The target is a Cryptosporangium response regulator containing a CheY-like receiver domain and an HTH DNA-binding domain. The sequence used here may cover only one domain.

Target sequence: MTLTSIETAVLVTVVGTPGTAASLADQLPPHWRVESADLADVDHTDLLVIGGASGARVRAAVRQHPGTPVVGVVDPYATAEQVVEVLEAGADACVRSGLPALVGSHLRACHRRQAAAGHRQQAA

The site is an exposed strand edge flanked by helices, with both hydrophobic and charged side chains. The binder is a 65-residue minibinder.

Starting design: METKIEKRIKFIRELEKEVEIVGAFYLSDDRLAVLVESNGEFFYVVWDVKSGKVIPYEASDLLDN

Predicted structure:
């Protein structure tokens, strides 16, 4: 019923790594859409992927899109300090590598957790 | 006294001397989940910042899929 009742696509917006959107789409359910944009141009999105993540970039994304899950992608050689800074800025997960399968797995988990929270809040 | 942030940084820094870290997320205010790779296999290390101990868990509780 979920796919047929509203035809609502799940929109993932990739900020900072515009060349990875197609590879990420291959790792997600077929009714999800993946787009690339600069953060300033994002109007509405269900999930955010921040490439080249930093505390500052993640914090900006969280401020502009409160409540939207954010996955931060950092360089494979990013320090422990950088990983924690990304999480402290409000990212729901920090992925140390642009591996599309890992990013996709975290996006699905974030979306499912958010959907579960919405069901509890709709107790009526 | 050392903050939770400093403790998490130290834990990750020490852990990555032993295994390759590929991701992380907070399970709660006190629990950090770190995804690691060893010998081509992936598993989570869940660490409690208050006790300083690694916590047993089932992978299906952290990431589905």
């Amino acid at each position: 019923m979920t796919l047929t009742s509203i035809e609502t696509a799940v929109l993932v917006t990739v900020v900072g790594t515009p060349g990875t959107a197609a590879s990420l789409a291959d790792q997600l359910p077929p009714h999800w859409r993946v787009e690339s944009a600069d953060l300033a141009d994002v109007d509405h999105t269900d999930l955010l992927v921040i490439g080249g993540a930093s505390g500052a970039r993640v914090r900006a994304a969280v401020r502009q899109h409160p409540g939207t899950p954010v996955v931060g992608v950092v360089d494979p050689y990013a320090t422990a300090e950088q990983v924690v800074e990304v999480l402290e800025a409000g990212a729901d997960a920090c992925v140390r590598s642009g591996l599309p399968a890992l990013v996709g797995s975290h996006l699905r988990a974030c979306h499912r957790r958010q959907a579960a929270a919405g069901h509890r809040q709709q107790a009526a | 006294m050392e903050t939770k942030i400093e403790k998490r940084i130290k834990f990750i820094r020490e852990l990555e001397k032993e295994v390759e870290i590929v991701g992380a997320f907070y399970l709660s205010d006190d629990r950090l989940a770190v995804l690691v790779e060893s010998n081509g296999e992936f598993f989570y290390v869940v660490w409690d910042v208050k006790s300083g101990k690694v916590i047993p868990y089932e992978a299906s509780d952290l990431l589905d899929n």

All structures and outcomes below are predicted by computation, and none has been checked by experiment.

Changes are always to the binder, and every residue numbered 80 or higher is the target's. At the start, binder Val22 and Ala24, in the first strand, make backbone hydrogen bonds with target Arg96 and Cys94. The binder's first helix lies across target Ala80, Glu81, Val84 and Glu88, and its C-terminal loop reaches His106. Each trial is built on and compared with the reference, the best design so far.

Trial 1 makes Arg13→Leu and Phe25→Thr, and predicted affinity decreases sharply. In the helix, Leu13 loses the salt bridge to target Glu81. In the strand, Thr25 still touches Ala93 and His106 and adds a hydrogen bond to the Asp92 backbone. Losing the charge, the aromatic ring or both probably outweighs that bond.

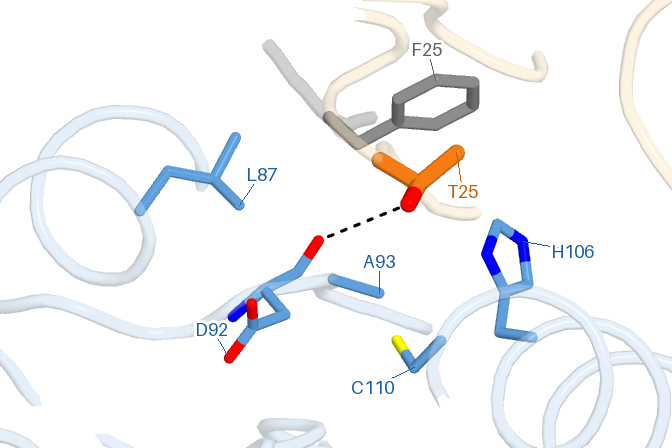
Phe25→Thr near target Asp92, Ala93 and His106, with the old side chain gray, the new one orange and target residues blue. Only one of the repeated predictions is pictured each time, with dashes for its possible hydrogen bonds; a bond that most other predictions lack is treated as absent in the text.

In trial 2, Arg13→Lys with Val46→Ile is predicted to be neutral. Lysine, also positive, preserves the salt bridge to target Glu81 and rests against Ala80. Position 46, in the third strand, has no lasting target contact with either side chain. Neither change is kept.

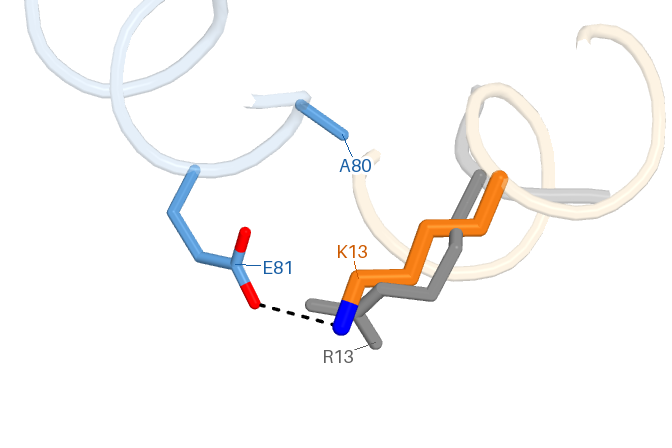
Arg13→Lys beside target Ala80 and Glu81.

Trial 3, Phe25→Tyr with Leu63→Tyr, leaves predicted affinity about the same. Tyr25 holds target Ala93 but loses His106, while loop residue 63 shifts from His106 to Ser105. The contacts rearrange without evident gain, and the reference stands.

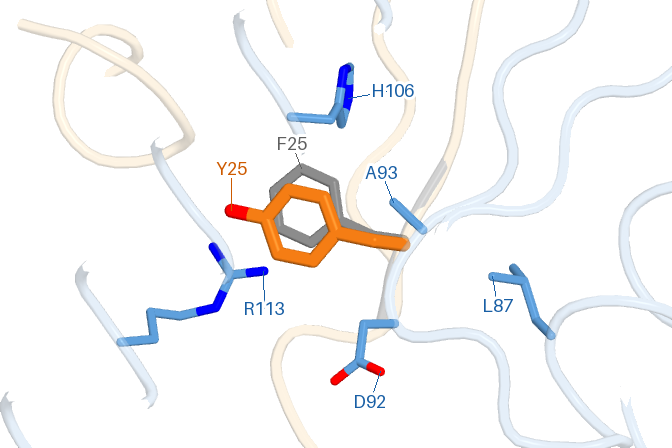
Phe25→Tyr among target Asp92, Ala93 and His106.

Trial 4 combines Glu16→Val, Leu62→Gln and Asn65→Glu, and is expected to hurt. Valine cannot replace the salt bridge from helix residue Glu16 to target Arg96. The two loop positions give up only glancing contacts with target arginines, so the lost bridge is the likeliest cause, though it is not tested alone.

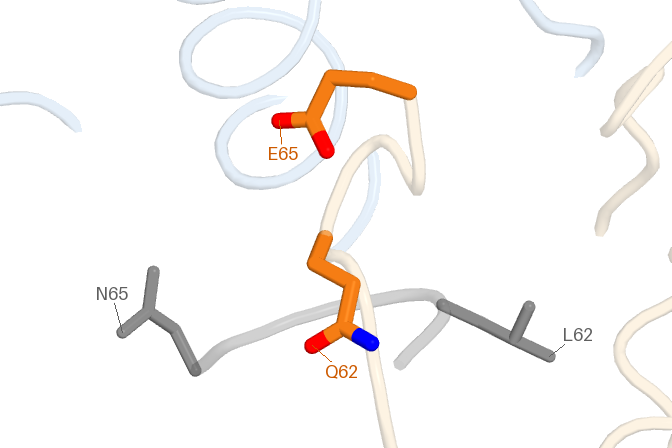
Asn65→Glu and Leu62→Gln, with the old binder laid onto the new pose and no target residue near enough to draw.

Val22→Met and Ala24→Ser, in trial 5, are predicted to be deleterious. Both strand residues retain their backbone bonds to target Arg96 and Cys94, and Met22 meets Leu102 as valine does. The contacts do not explain the decline.

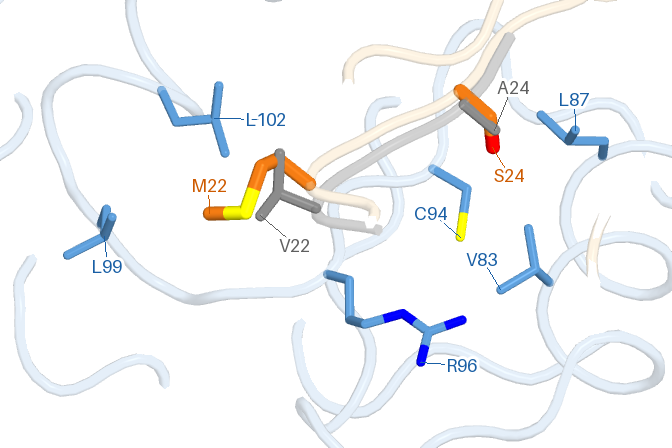
Val22→Met and Ala24→Ser along target Cys94, Arg96 and Leu102.

Trial 6 introduces Ile5→Leu and Ala24→Glu, with little effect on predicted affinity. In the helix, Leu5 touches target Val84 as well as Glu88. Glu24 keeps the backbone bond to Cys94, contacts Val83 and forms a salt bridge with Arg96. The cost of taking a carboxylate out of water may offset these additions. The starting design remains the reference.

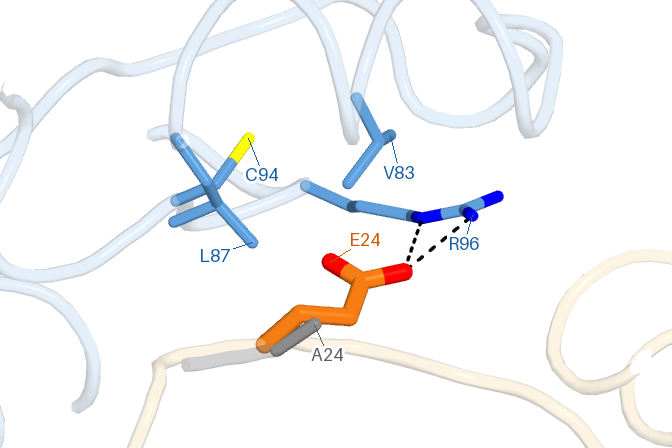
Ala24→Glu near target Val83, Cys94 and Arg96.

In trial 7, Tyr26→Thr with Leu62→Val is predicted to be strongly deleterious. Tyr26, in the first strand, lies against target Leu87 and Glu88 and hydrogen-bonds to the latter, whereas the short threonine only grazes Leu87 and Asp92. Position 62 stays marginal, which points to the missing tyrosine.

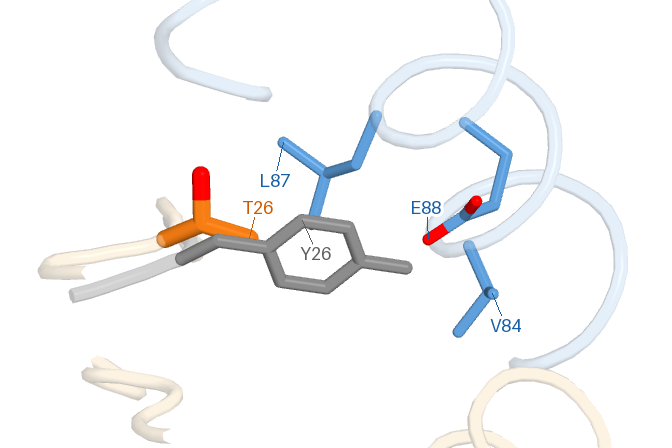
Tyr26→Thr facing target Val84, Leu87 and Glu88.

Trial 8 pairs Phe25→Leu with Tyr26→Phe, and predicted affinity decreases. Leu25 keeps target Ala93 but no longer reaches His106. Phe26 preserves the ring packing and gains a backbone hydrogen bond to Arg113, but has no hydroxyl to offer Glu88. Either loss could be responsible.

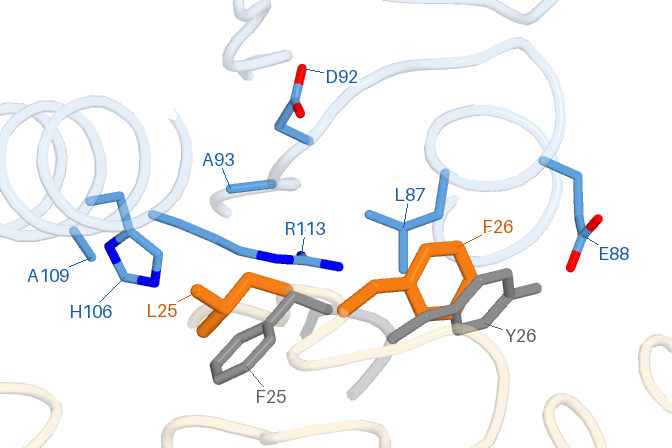
Phe25→Leu and Tyr26→Phe with target Leu87, Glu88, Ala93 and His106.

Arg8→Gln, Tyr26→Gln and Leu62→Tyr make up trial 9 and are expected to hurt. Target Glu88 loses both its salt bridge with helix residue Arg8 and its contacts with Tyr26. A new backbone hydrogen bond from Tyr62 to Arg112 apparently does not compensate.

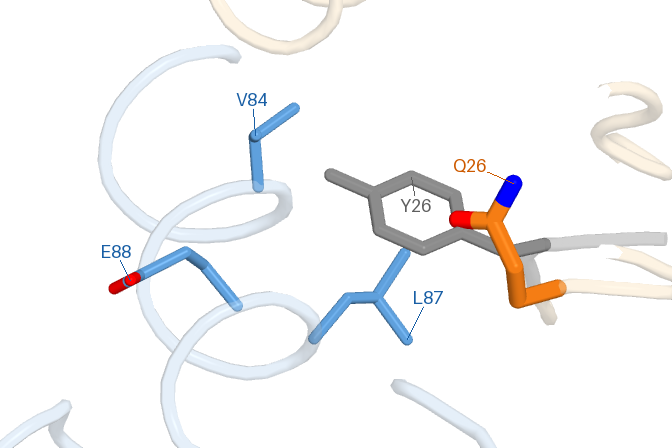
Tyr26→Gln opposite target Val84, Leu87 and Glu88.

Trial 10 pairs Phe25→Trp with Leu63→Tyr, and predicted affinity increases. Trp25 retains target Ala93 and His106, while Tyr63 touches Ala109 as well as His106. Elsewhere, binder Ile21, Val22 and Leu35 gain contacts with Arg96, Leu99 and Leu102, respectively. This design differs from trial 3 only at position 25, so alongside Tyr63, tryptophan is favored over tyrosine, perhaps because its larger ring spans Ala93 and His106. Both changes enter the reference.

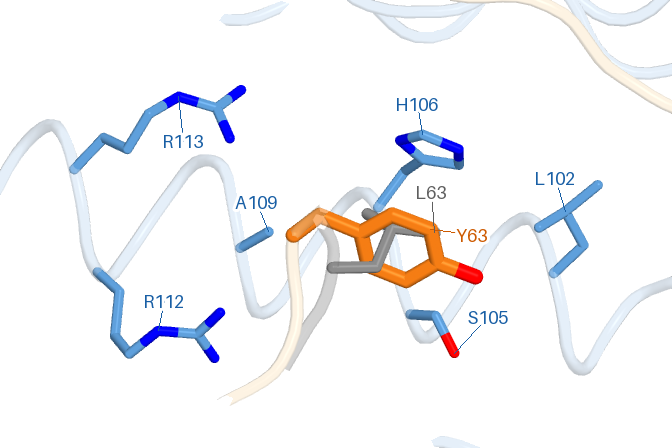
Leu63→Tyr near target Ser105, His106 and Ala109.

In trial 11, Ile9→Phe with Leu32→Trp is expected to hurt severely. Ile9 sits against target Ala80, Glu81 and Val84, and Leu32, in the second strand, just brushes Leu87. The variant cannot be placed reliably on the target, so its contacts are unknown. Crowding by the larger rings is one possible cause.

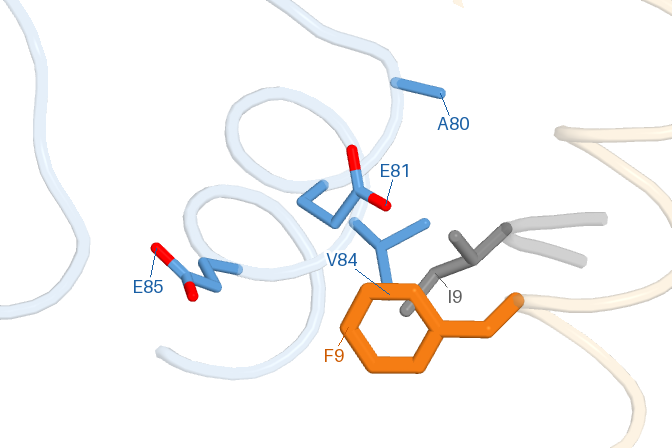
Ile9→Phe with target Ala80, Glu81 and Val84.

Trial 12, Ile5→Ala with Val34→Leu, is predicted to be beneficial. Ala5 still touches target Glu88, and position 34, in the second strand, has no persistent target contact before or after. The contacts offer no explanation, though alanine's preference for helices or better packing within the binder might contribute. This becomes the reference.

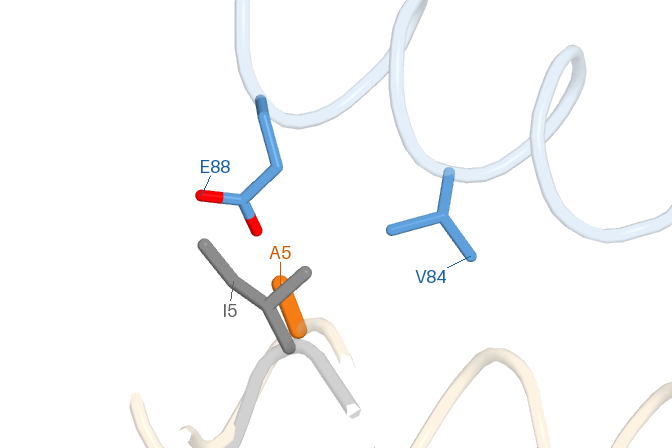
Ile5→Ala beside target Val84 and Glu88.

With Ile9→Leu and Arg13→Met in trial 13, predicted affinity decreases. Leu9 meets the same target residues as isoleucine. Arg13 only skims Ala80 and Glu81 in this reference, and Met13 skims Ala80 alone. A poorer fit at position 9 or the loss of positive charge near Glu81 is plausible, but the contacts do not settle it.

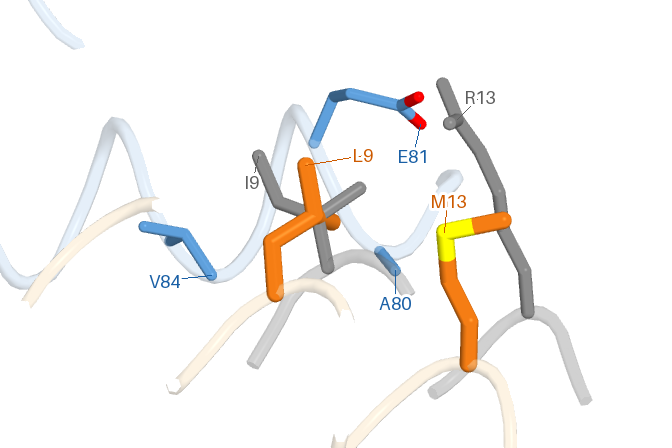
Ile9→Leu and Arg13→Met facing target Ala80, Glu81 and Val84.

Trial 14 combines Arg8→Leu, Leu32→Ile and Tyr63→Phe, and is predicted to be deleterious. Leu8 trades the salt bridge with target Glu88 for hydrophobic contact with Val84. Phe63 keeps Ala109 but loses His106 and the backbone hydrogen bond to Arg113 that Tyr63 makes in this reference. Position 32 remains peripheral, so the other two changes are the likelier causes.

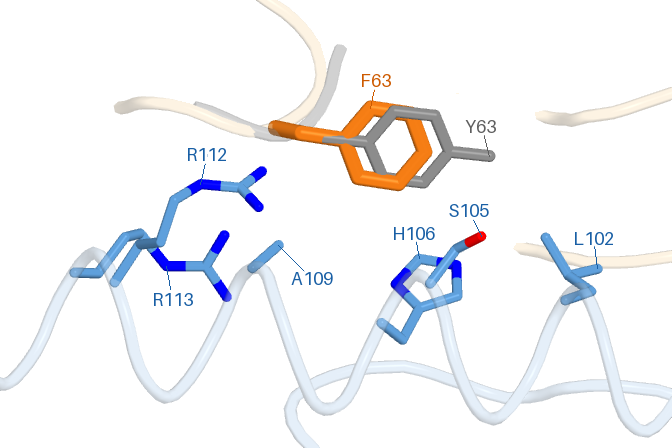
Tyr63→Phe near target His106, Ala109 and Arg113.

Ile9→Val and Val22→Asp, in trial 15, are predicted to be neutral. Valine, branched like isoleucine, retains target Ala80, Glu81 and Val84. Asp22 keeps the Leu99 contact and the backbone bond to Arg96, which requires no particular side chain. The reference is unchanged.

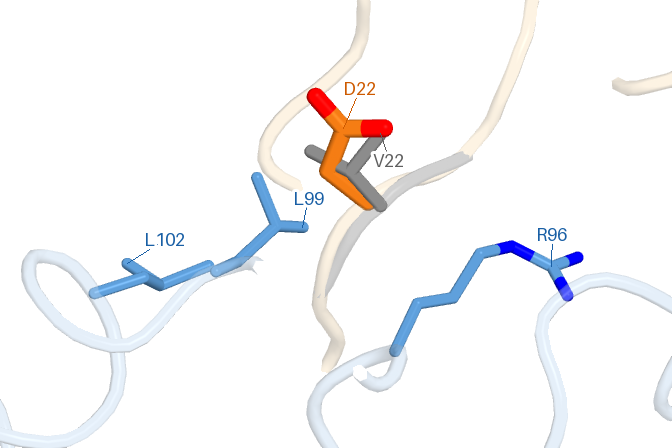
Val22→Asp beside target Arg96, Leu99 and Leu102.

Trial 16 makes Met1→Ser, Ile21→Val and Val22→Leu, and is expected to help. Residue 1 has no stable target contact in either form. Val21 and Leu22 preserve the backbone bonds to target Arg96, and Leu22 still rests on Leu99. With the same partners throughout, the gain cannot be traced to one change. All three are kept.

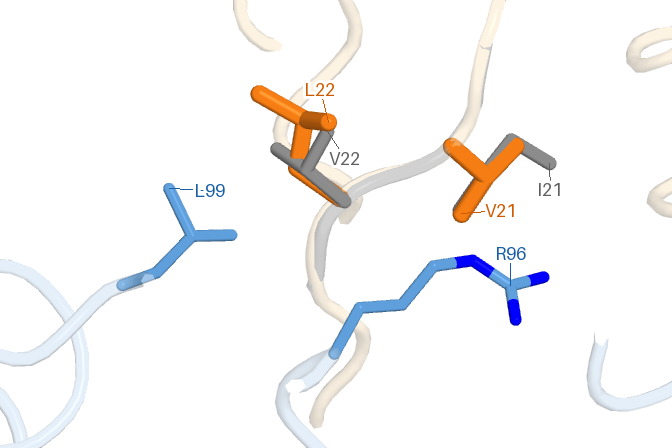
Val22→Leu and Ile21→Val next to target Arg96 and Leu99.

The best design is that of trial 16, with predicted affinity far above the start and a confidently modelled interface. It carries Met1→Ser, Ile5→Ala, Ile21→Val, Val22→Leu, Phe25→Trp, Val34→Leu and Leu63→Tyr.

Final design: SETKAEKRIKFIRELEKEVEVLGAWYLSDDRLALLVESNGEFFYVVWDVKSGKVIPYEASDLYDN

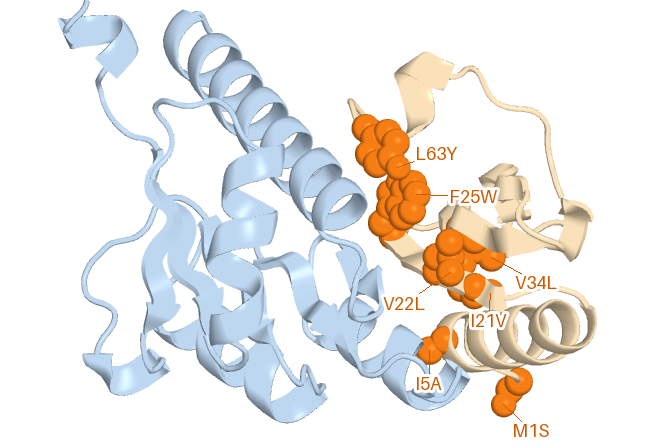
The whole final complex, with the target pale blue, the binder pale orange and side chains that differ from the start as orange spheres.

The predictions favor a binder that pairs its strand with target Cys94 and Arg96 through the backbone at positions 21, 22 and 24, followed by two aromatic residues: tryptophan at 25 against Ala93 and His106, and tyrosine at 26 against Leu87 and Glu88. Along the binder helix, they favor complementary charges, with Arg8 facing Glu88, arginine or lysine at 13 facing Glu81, and Glu16 facing Arg96. Isoleucine or valine at 9 suits the Ala80 and Val84 patch, and alanine suffices at 5. In the final model, Tyr63 covers target Leu102, Ser105 and His106, while binder Leu35 meets Leu102 and Asp64 pairs with Arg112.

Because the changes come in groups, these preferences are inferences. The predictions disfavor designs that remove the helix charges, replace the rings at 25 or 26 with smaller side chains, or put bulky aromatics at both 9 and 32. Extra contacts alone do not reliably raise predicted affinity.